Fitting an antibody to the helices of CcdA

A glutamate on one helix of the target, cytochrome C biogenesis protein CcdA from the Parcubacteria group, sat at the center of this binding site. In the starting antibody Fv, it took hydrogen bonds from the third heavy-chain loop while phenylalanine rings lay against it. Every structure and every effect described here was computed, not measured.

Target sequence: MVSLYITCKNLEEGEKIGEAVMNIRAAGCINMFPTQSVWRNDETDSLEKHEEVVLIVKTLESKVQEIEDLVRKVGSYKAPCIASLTVSRINREYKEWLGRVVV

Starting design: VH: EVQLVQSGAEVKKPGASVKVSCKASGYDFEVFNIHWVRQAPGQGLEWIGYIPLYIDKPTYRRKFQGRVTMTADTSTSTVYMELSSLRSEDTAVYYCARYRSLFEKKKEDYWGQGTLVTVSS VL: DVQVTQSPSSLSASVGDRVTITCRSSQSVKEYRGKAPFSWYLHKPGKAPQLLIYEASSRASGVPDRFSGSGSGTDFTLTISSLQPEDFATYYCQQEELGLPTFGQGTKVEIK

Co-folded model of the target and the binder:
């Protein structure tokens, strides 16, 4: 099992990405939540604060590339954050469920 | 507004093929699957299959395996369903459909207007 | 393959009547957080099918309050609390198994 950490610009974009991922049965569950980000604008060399949305995509390693490609296609960012987080341990019933619903 | 517009009625001979188009507009075409459903005269609704637009790996009801092919052209937002080796029992109205979104405010399924395919000798 | 058996196959009723249509799935429908993947459609000749109920009990947009859905497991019910002249049509239930829909045979509702 892996969790993909994905950031996108707003809830509407997160909903589109999430629905697209689920419609191809590439994930078992997606958590979405608003966040605030602080980043350096490389054009102005200034710090900026943005509101963003985080997606946590619970999936299998075999689906990571497909989801990355989807995020690049559906999302608006040119260089989106798509980070694969290895899950070292997970409860058995969730792991078994995930294996049944991801195709 | 979401719309699905299908190609016009067709008359075919047994053994021929038919290709029905379904042009989608008013939403992000690749986010949603397109389903195909038919109704023969005096019969109920029969699900044929669907095509996930992002991965282009359609799934068909076993009854139609080997006779149906679903494809998509993302540049024109159009899905096609081709049914081959036609028989008289394939005479039906064929519909394309997009299911409701989890996130859109309107909870509706969207259907094409239907395409009558008549198979007669 | 999941089979969905719908009853009755047809019925006649008067305006104002309470109408009940039942579907039975050959396999128990799994709920997730109290939501079953079970839908009801209305279909009139010459028109596309119209979604009435999704997730067993949720009304689709624009569907009048007289339509309600219920059920769990293998048994699902559509109820029309007070039949109106525009409600004569054929009604179909639909179950999804791993995203694969199966329709019931339909129930034709005729108004006397």
């Amino acid at each position: 099992m892996v969790s993909l950490y994905i950031t996108c610009k707003n809830l509407e974009e997160g909903e589109k990405i999430g629905e697209a991922v689920m419609n191809i049965r590439a994930a078992g569950c997606i958590n979405m939540f608003p966040t605030q980000s602080v980043w350096r604008n490389d054009e102005t060399d200034s710090l900026e604060k943005h509101e963003e949305v985080v997606l946590i995509v619970k999936t299998l390693e075999s689906k990571v590339q497909e989801i990355e490609d989807l995020v690049r296609k559906v999302g608006s960012y040119k260089a989106p954050c798509i980070a694969s987080l290895t899950v070292s341990r997970i409860n058995r019933e969730y792991k078994e469920w995930l294996g049944r619903v991801v195709v | 507004e979401v719309q699905l517009v299908q190609s016009g009625a067709e008359v075919k001979k047994p053994g021929a093929s038919v290709k029905v188009s379904c042009k989608a507009s008013g939403y992000d075409f690749e986010v949603f699957n397109i389903h195909w459903v038919r109704q023969a005269p005096g019969q109920g609704l029969e699900w044929i299959g669907y095509i996930p637009l992002y991965i282009d790996k359609p799934t068909y009801r076993r009854k139609f395996q080997g006779r149906v092919t679903m494809t998509a052209d993302t540049s024109t937002s159009t899905v096609y369903m081709e049914l081959s080796s036609l028989r008289s029992e394939d005479t039906a109205v064929y519909y394309c459909a997009r299911y409701r979104s989890l996130f859109e405010k309107k909870k509706e399924d969207y259907w094409g207007q239907g395409t009558l395919v008549t198979v007669s000798s | 393959d999941v089979q969905v058996t719908q009853s009755p196959s047809s019925l006649s009723a008067s305006v104002g009547d309470r109408v009940t249509i039942t579907c039975r799935s050959s396999q128990s429908v799994k709920e997730y957080r109290g939501k079953a993947p079970f839908s009801w459609y209305l279909h009139k000749p010459g028109k596309a099918p119209q979604l009435l109920i999704y997730e067993a009990s949720s009304r689709a947009s624009g569907v009048p309050d007289r339509f309600s859905g219920s059920g769990s497991g293998t048994d699902f019910t559509l109820t029309i609390s007070s039949l109106q002249p525009e409600d004569f049509a054929t009604y179909y239930c639909q179950q999804e198994e791993l995203g694969l829909p199966t329709f019931g045979q339909g129930t034709k509702v005729e108004i006397k």

HC and LC mark the antibody's heavy and light chains, and numbering runs sequentially along each chain shown. Each mutant was built on the best design so far, initially the starting design, and compared with it.

The first mutation, HC F103K, replaced a CDR-H3 ring that rested on the target's Glu15, Glu19 and Met32. In this mutant, predicted recognition of the target was far poorer. No reliable pose emerged, so there were no new contacts to read. Lysine might seem a natural partner for glutamates, but the ring probably mattered for covering the methionine and the glutamates' carbon stems.

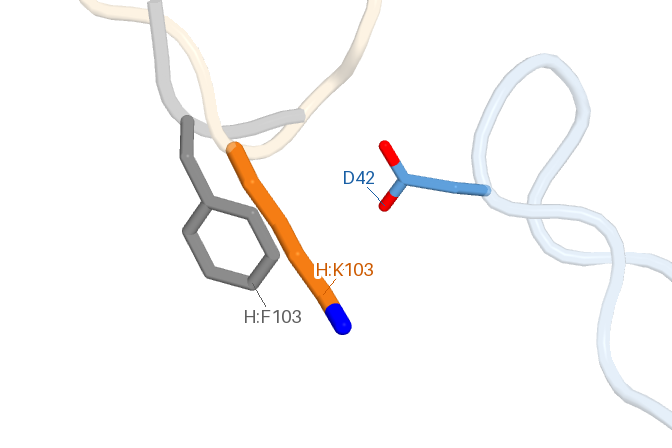
HC F103K near target Asp42, with the old binder laid onto the new pose, the old side chain gray, the new one orange and target residues blue. Throughout, dashed lines are the polar contacts of just the one model drawn; only those that persist from model to model count as bonds in the text.

HC Y54K changed a CDR-H2 tyrosine that lay against the target's Ile24, Leu70 and Lys73. The prediction called binding greatly weakened relative to the starting design. The antibody could not be placed with any certainty. A positive charge was probably unwelcome on a nonpolar patch bordered by another lysine.

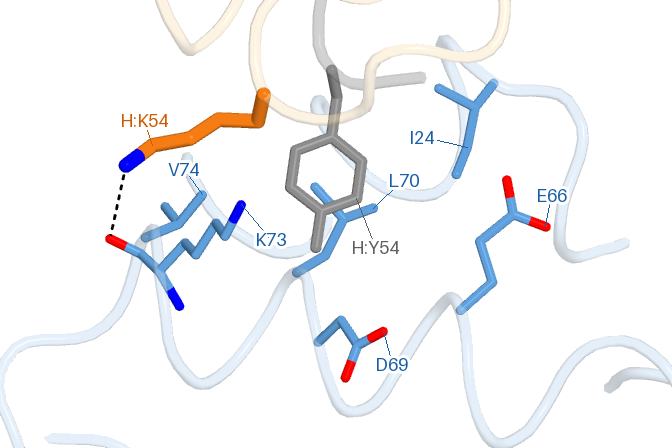
HC Y54K with target Ile24, Leu70, Lys73 and their neighbors.

In CDR-H1, HC V31F enlarged a valine whose backbone hydrogen-bonded to target Asn23. The target was predicted to find this mutant an essentially unchanged partner. The ring reached target Lys16 and Val74, and the HC Leu53 backbone bonded to target Lys73. However, the Asn23 bond went, HC Phe32 left target Glu19, and HC Tyr54 left Lys73. Gains and losses may have canceled.

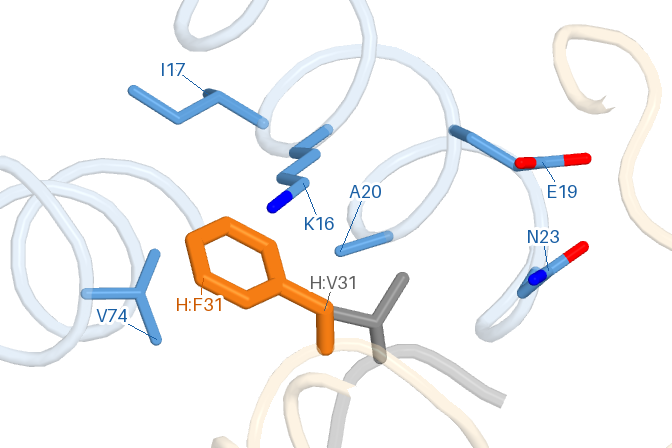
HC V31F with target Lys16, Glu19, Asn23 and Val74.

HC V31D put an acid in place of the same Asn23-bonded valine. This mutant was predicted to engage the target about as strongly as the starting design did. Aspartate formed a salt bridge with target Lys16, and LC Tyr32 met target Trp97. The contacts lost with phenylalanine were lost here too, suggesting another even trade.

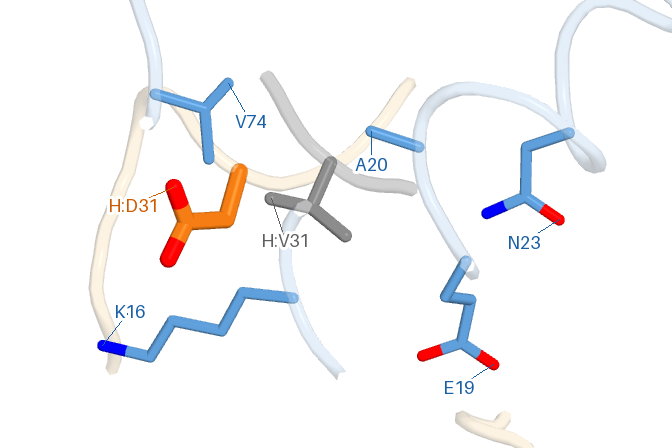
HC V31D beside target Lys16, Glu19 and Asn23.

HC E30P removed a CDR-H1 glutamate that leaned on target Lys73 and formed a salt bridge with it. Once proline was introduced, the modelled antibody became neither a tighter nor a weaker binder. Proline had no lasting contact with the target, but HC Val31 settled against target Lys16 and the HC Tyr54 backbone bonded to Lys73, perhaps making up for the missing bridge.

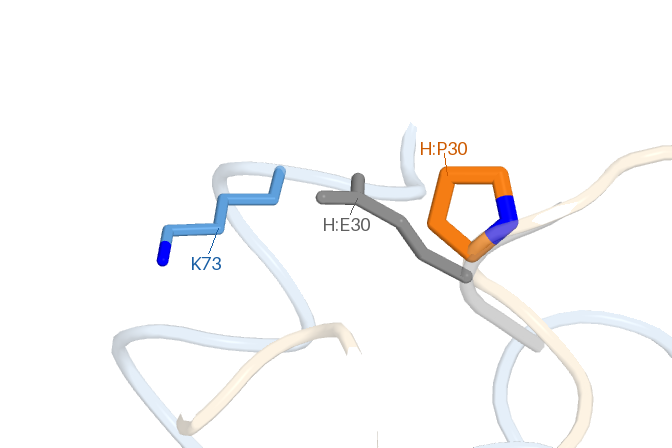
HC E30P with target Lys73.

HC S101R replaced the small CDR-H3 serine that hydrogen-bonded to target Glu19. For the antibody carrying it, computed association was heavily disfavored relative to the starting design. No trustworthy pose was found. Although the charges were complementary, arginine was probably too long for a spot where a hydroxyl already reached the glutamate.

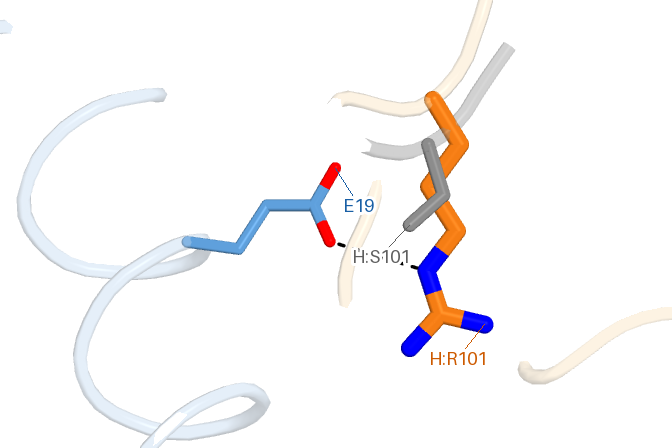
HC S101R with target Glu19.

HC F103H offered a different ring to the target's Glu15, Glu19 and Met32, where phenylalanine had rested. Predicted recognition was far poorer in this mutant. Its position on the target remained uncertain. Histidine is smaller and more polar than phenylalanine, so the result suggested that this patch needed hydrophobic surface as well as a flat shape.

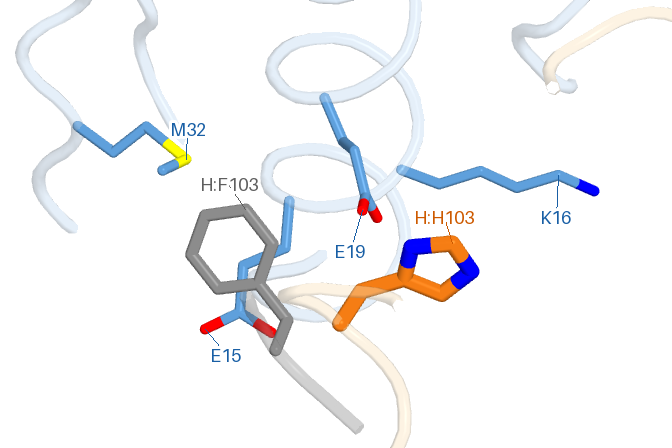
HC F103H with target Glu15, Lys16, Glu19 and Met32.

HC I55R swapped out a CDR-H2 isoleucine touching target Ile24 and Glu66. The prediction called binding about unchanged. Arginine lay along Glu66 and formed a salt bridge with it, and HC Tyr54 also reached that glutamate, but position 55 no longer touched Ile24. Surface salt bridges often yield little because both charges must shed water, which may have applied here.

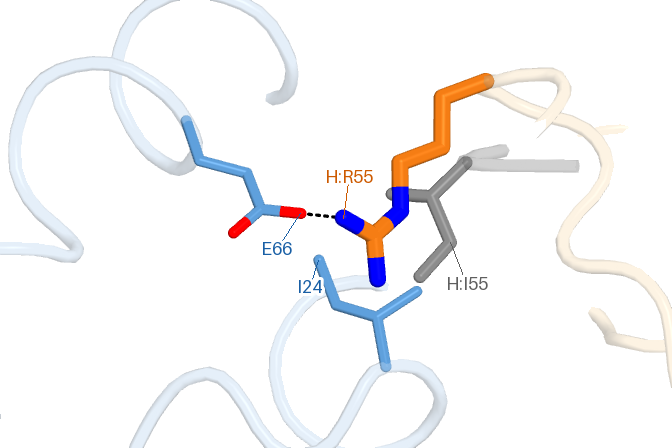
HC I55R with target Ile24 and Glu66.

In CDR-L3, LC G99H added a side chain where glycine only grazed target Arg25. The target was expected to find this antibody much the same partner as before. Histidine rested against Arg25, and HC Val31 gained contact with target Lys16. Extra contact at this target loop apparently counted for little.

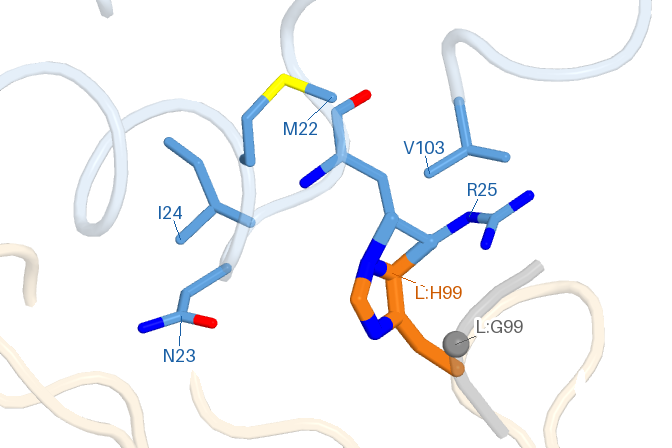
LC G99H near target Asn23, Ile24 and Arg25, with the old binder laid onto the new pose.

HC E30Q kept the shape of the glutamate paired with target Lys73 but removed its charge. The mutant was predicted to engage the target about as strongly as the starting design, which remained the best so far. Like proline, glutamine made no consistent contact, while HC Val31 met target Lys16 and the HC Tyr54 backbone bonded to Lys73. Once again the salt bridge looked dispensable.

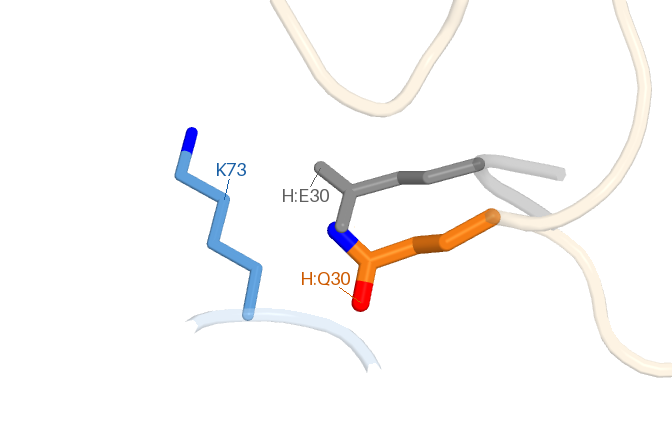
HC E30Q with target Lys73.

HC I55N put a short amide where isoleucine touched target Ile24 and Glu66. With asparagine introduced, the antibody became a tighter predicted binder, and this was the new best design so far. Asparagine hydrogen-bonded to Glu66. Next door, HC Tyr54 gained a bond to the Glu66 backbone, contact with target Asp69 and a bond from its own backbone to target Lys73. A compact polar residue may have suited Glu66 while letting the loop settle against the helix.

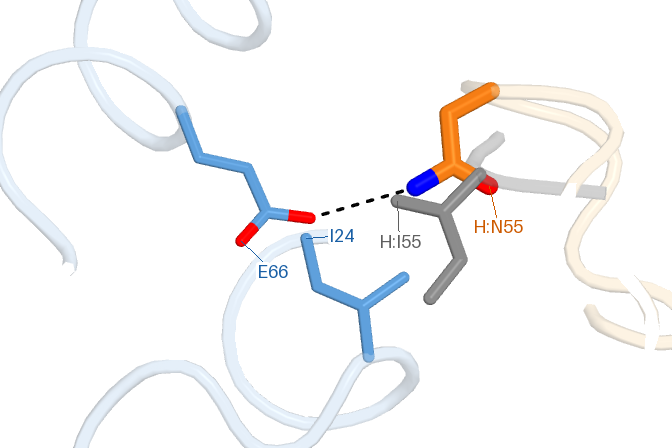
HC I55N with target Ile24 and Glu66.

On that background, HC Y54V shrank a well-connected tyrosine. It had touched target Ile24, Asp69, Leu70 and Lys73, hydrogen-bonded to the backbones of Glu66 and Leu70, and bonded through its own backbone to Lys73. The prediction called binding improved, and the mutation was kept alongside I55N. Valine retained only the Ile24 and Leu70 contacts and the backbone bond to Lys73. Taken with the earlier lysine mutant, this suggested that the position needed nonpolar character, and that a compact side chain fitted more easily than a large ring.

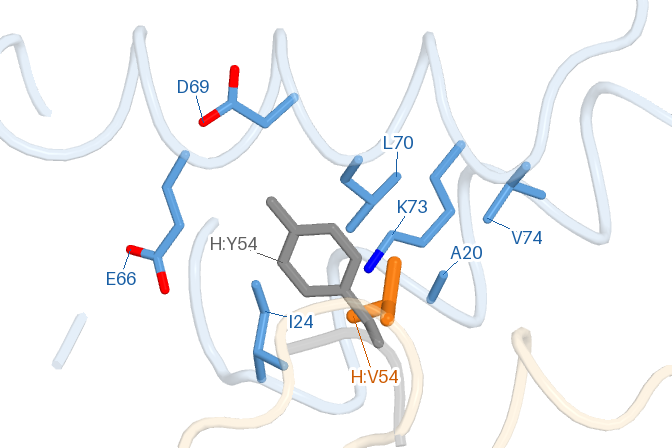
HC Y54V with target Ile24, Glu66, Asp69, Leu70 and Lys73.

HC V31Q lengthened a valine that now nestled against target Lys16 and Glu19 while keeping its backbone bond to Asn23. The target was predicted to find this mutant a far looser partner, so valine stayed. Glutamine touched Lys16 and bonded to its backbone, but gave up Glu19 and Asn23. HC Asp28 also lost its contact and salt bridge with Lys16, and HC Glu30 came off target Lys73. The longer side chain seemed to unsettle much of CDR-H1.

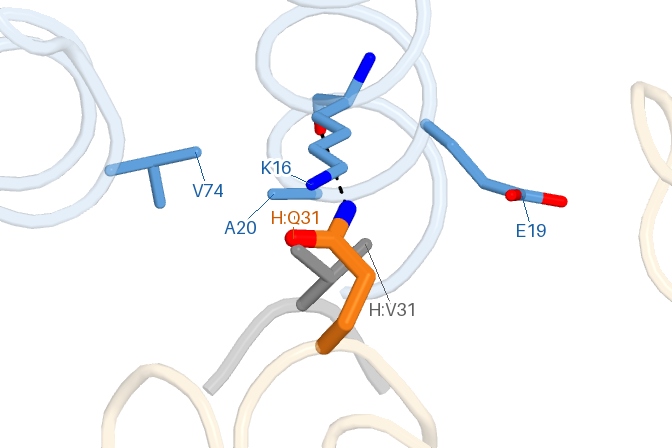
HC V31Q with target Lys16, Glu19, Ala20 and Val74.

HC E30L replaced a glutamate that by this stage leaned on target Lys73 without a salt bridge. The mutant was predicted to engage the target more strongly than the best design so far, and leucine was carried forward. It rested on the same lysine, so the contacts alone did not explain the gain. Possibly leucine matched the lysine's hydrocarbon stem, which neither proline nor glutamine had held in the earlier background.

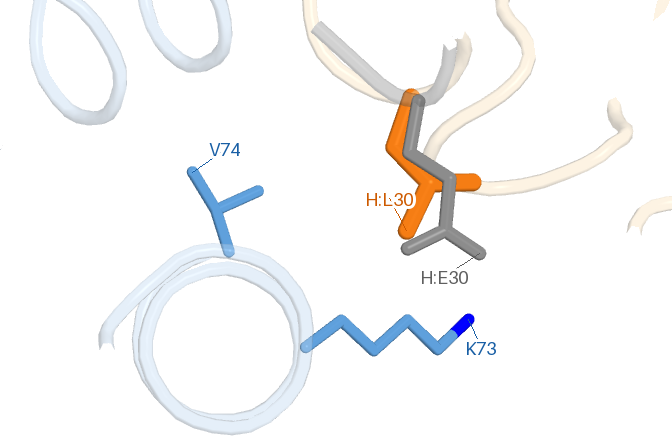
HC E30L with target Lys73 and Val74.

LC L98D placed an acid where a CDR-L3 leucine now only brushed target Arg25 and Arg100. For this mutant, computed association was on par with the best design so far, and leucine was retained. Aspartate formed a salt bridge with Arg25, but as with the neighboring histidine mutant, closer contact with that arginine seemed to add little.

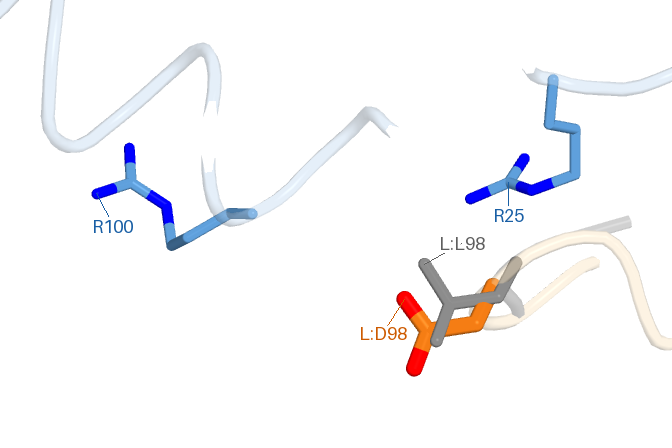
LC L98D with target Arg25 and Arg100.

HC L53P altered a CDR-H2 leucine that had no persistent contact with the target. Predicted recognition was better in this mutant, which became the best design so far. Proline made no regular contact either, but HC Val54 shifted its packing from target Ile24 to Lys73. Proline restricts the backbone, so placing one directly after HC Pro52 may have held the loop in a useful shape.

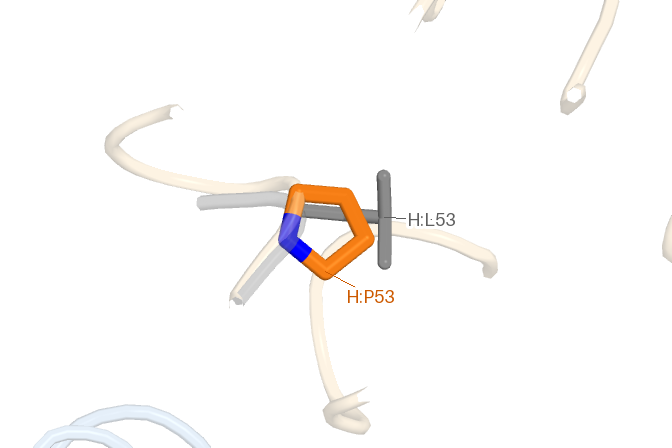
HC L53P, with no target residue near enough to be drawn.

HC V31E introduced a long acid at the valine touching target Lys16 and Glu19 and backbone-bonded to Asn23. The prediction called binding greatly weakened. Glutamate kept the backbone bond and formed a salt bridge with Lys16, but it also sat near the negative charge of Glu19. Repulsion probably contributed, though glutamine's similar result pointed to length as well. The shorter aspartate and the bulky phenylalanine had both been tolerated in the starting design, so the surrounding mutations may also have made this position less forgiving.

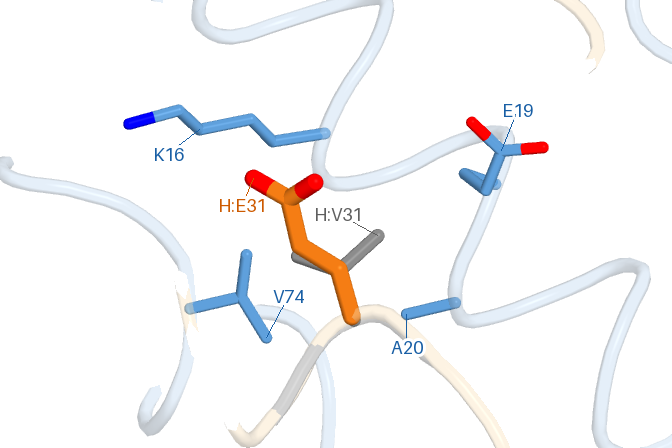
HC V31E with target Lys16, Glu19, Ala20 and Val74.

HC F103K was then made in the updated background, again removing the ring from target Glu15, Glu19 and Met32. Once lysine was introduced, the antibody became a weaker predicted binder, and phenylalanine stayed. The drop was smaller than before, and this time contacts could be read. Lysine touched only Glu15, while HC Val31 picked up target Ala20. Leaving Glu19 and Met32 uncovered was the likely cost.

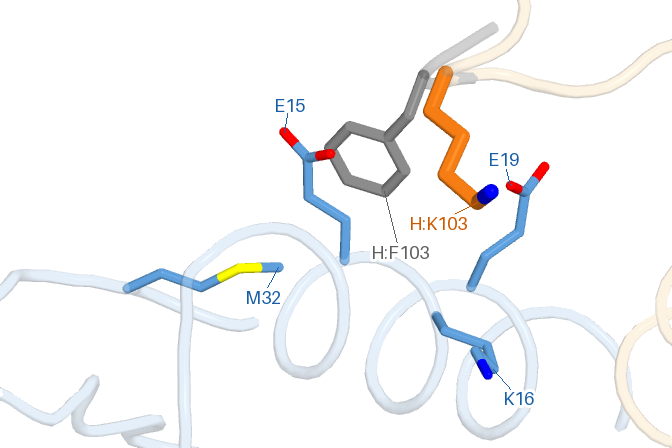
HC F103K with target Glu15, Lys16, Glu19 and Met32.

The best design overall carried HC E30L, L53P, Y54V and I55N, with the light chain unchanged. Its predicted binding was far better than that of the starting design, and its interface was modelled with confidence.

Final design: VH: EVQLVQSGAEVKKPGASVKVSCKASGYDFLVFNIHWVRQAPGQGLEWIGYIPPVNDKPTYRRKFQGRVTMTADTSTSTVYMELSSLRSEDTAVYYCARYRSLFEKKKEDYWGQGTLVTVSS VL: DVQVTQSPSSLSASVGDRVTITCRSSQSVKEYRGKAPFSWYLHKPGKAPQLLIYEASSRASGVPDRFSGSGSGTDFTLTISSLQPEDFATYYCQQEELGLPTFGQGTKVEIK

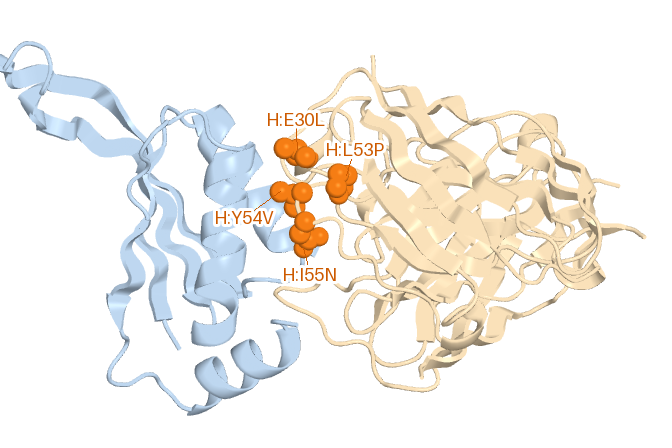
The whole final complex, with the target pale blue, the antibody pale orange and the side chains that differ from the start as orange spheres.

Against this target, the predictions favored a CDR-H3 built around target Glu19, with a small hydrogen-bonding serine at HC 101, a backbone bond from HC Leu102, and a hydrophobic ring at HC 103 that also covered target Glu15 and Met32. In CDR-H2, they favored proline at HC 53, a compact nonpolar residue at HC 54 against target Leu70 and Lys73, and a short amide at HC 55 for target Glu66, while HC Pro52 covered target Ile24. In CDR-H1, they favored leucine at HC 30 on target Lys73 and valine at HC 31 between target Lys16 and Glu19. Around these, HC Asp28, Phe32 and Asn33 met target Lys16, Glu19 and Asn23 respectively, though none was varied.

The choices to avoid were lysine at HC 54, arginine at HC 101, lysine or histidine at HC 103, and long polar side chains at HC 31. New salt bridges and added light-chain contact with target Arg25 brought no predicted gain. Although the site was rich in charged residues, the predictions favored meeting it with well-sized nonpolar side chains and short hydrogen-bonding ones.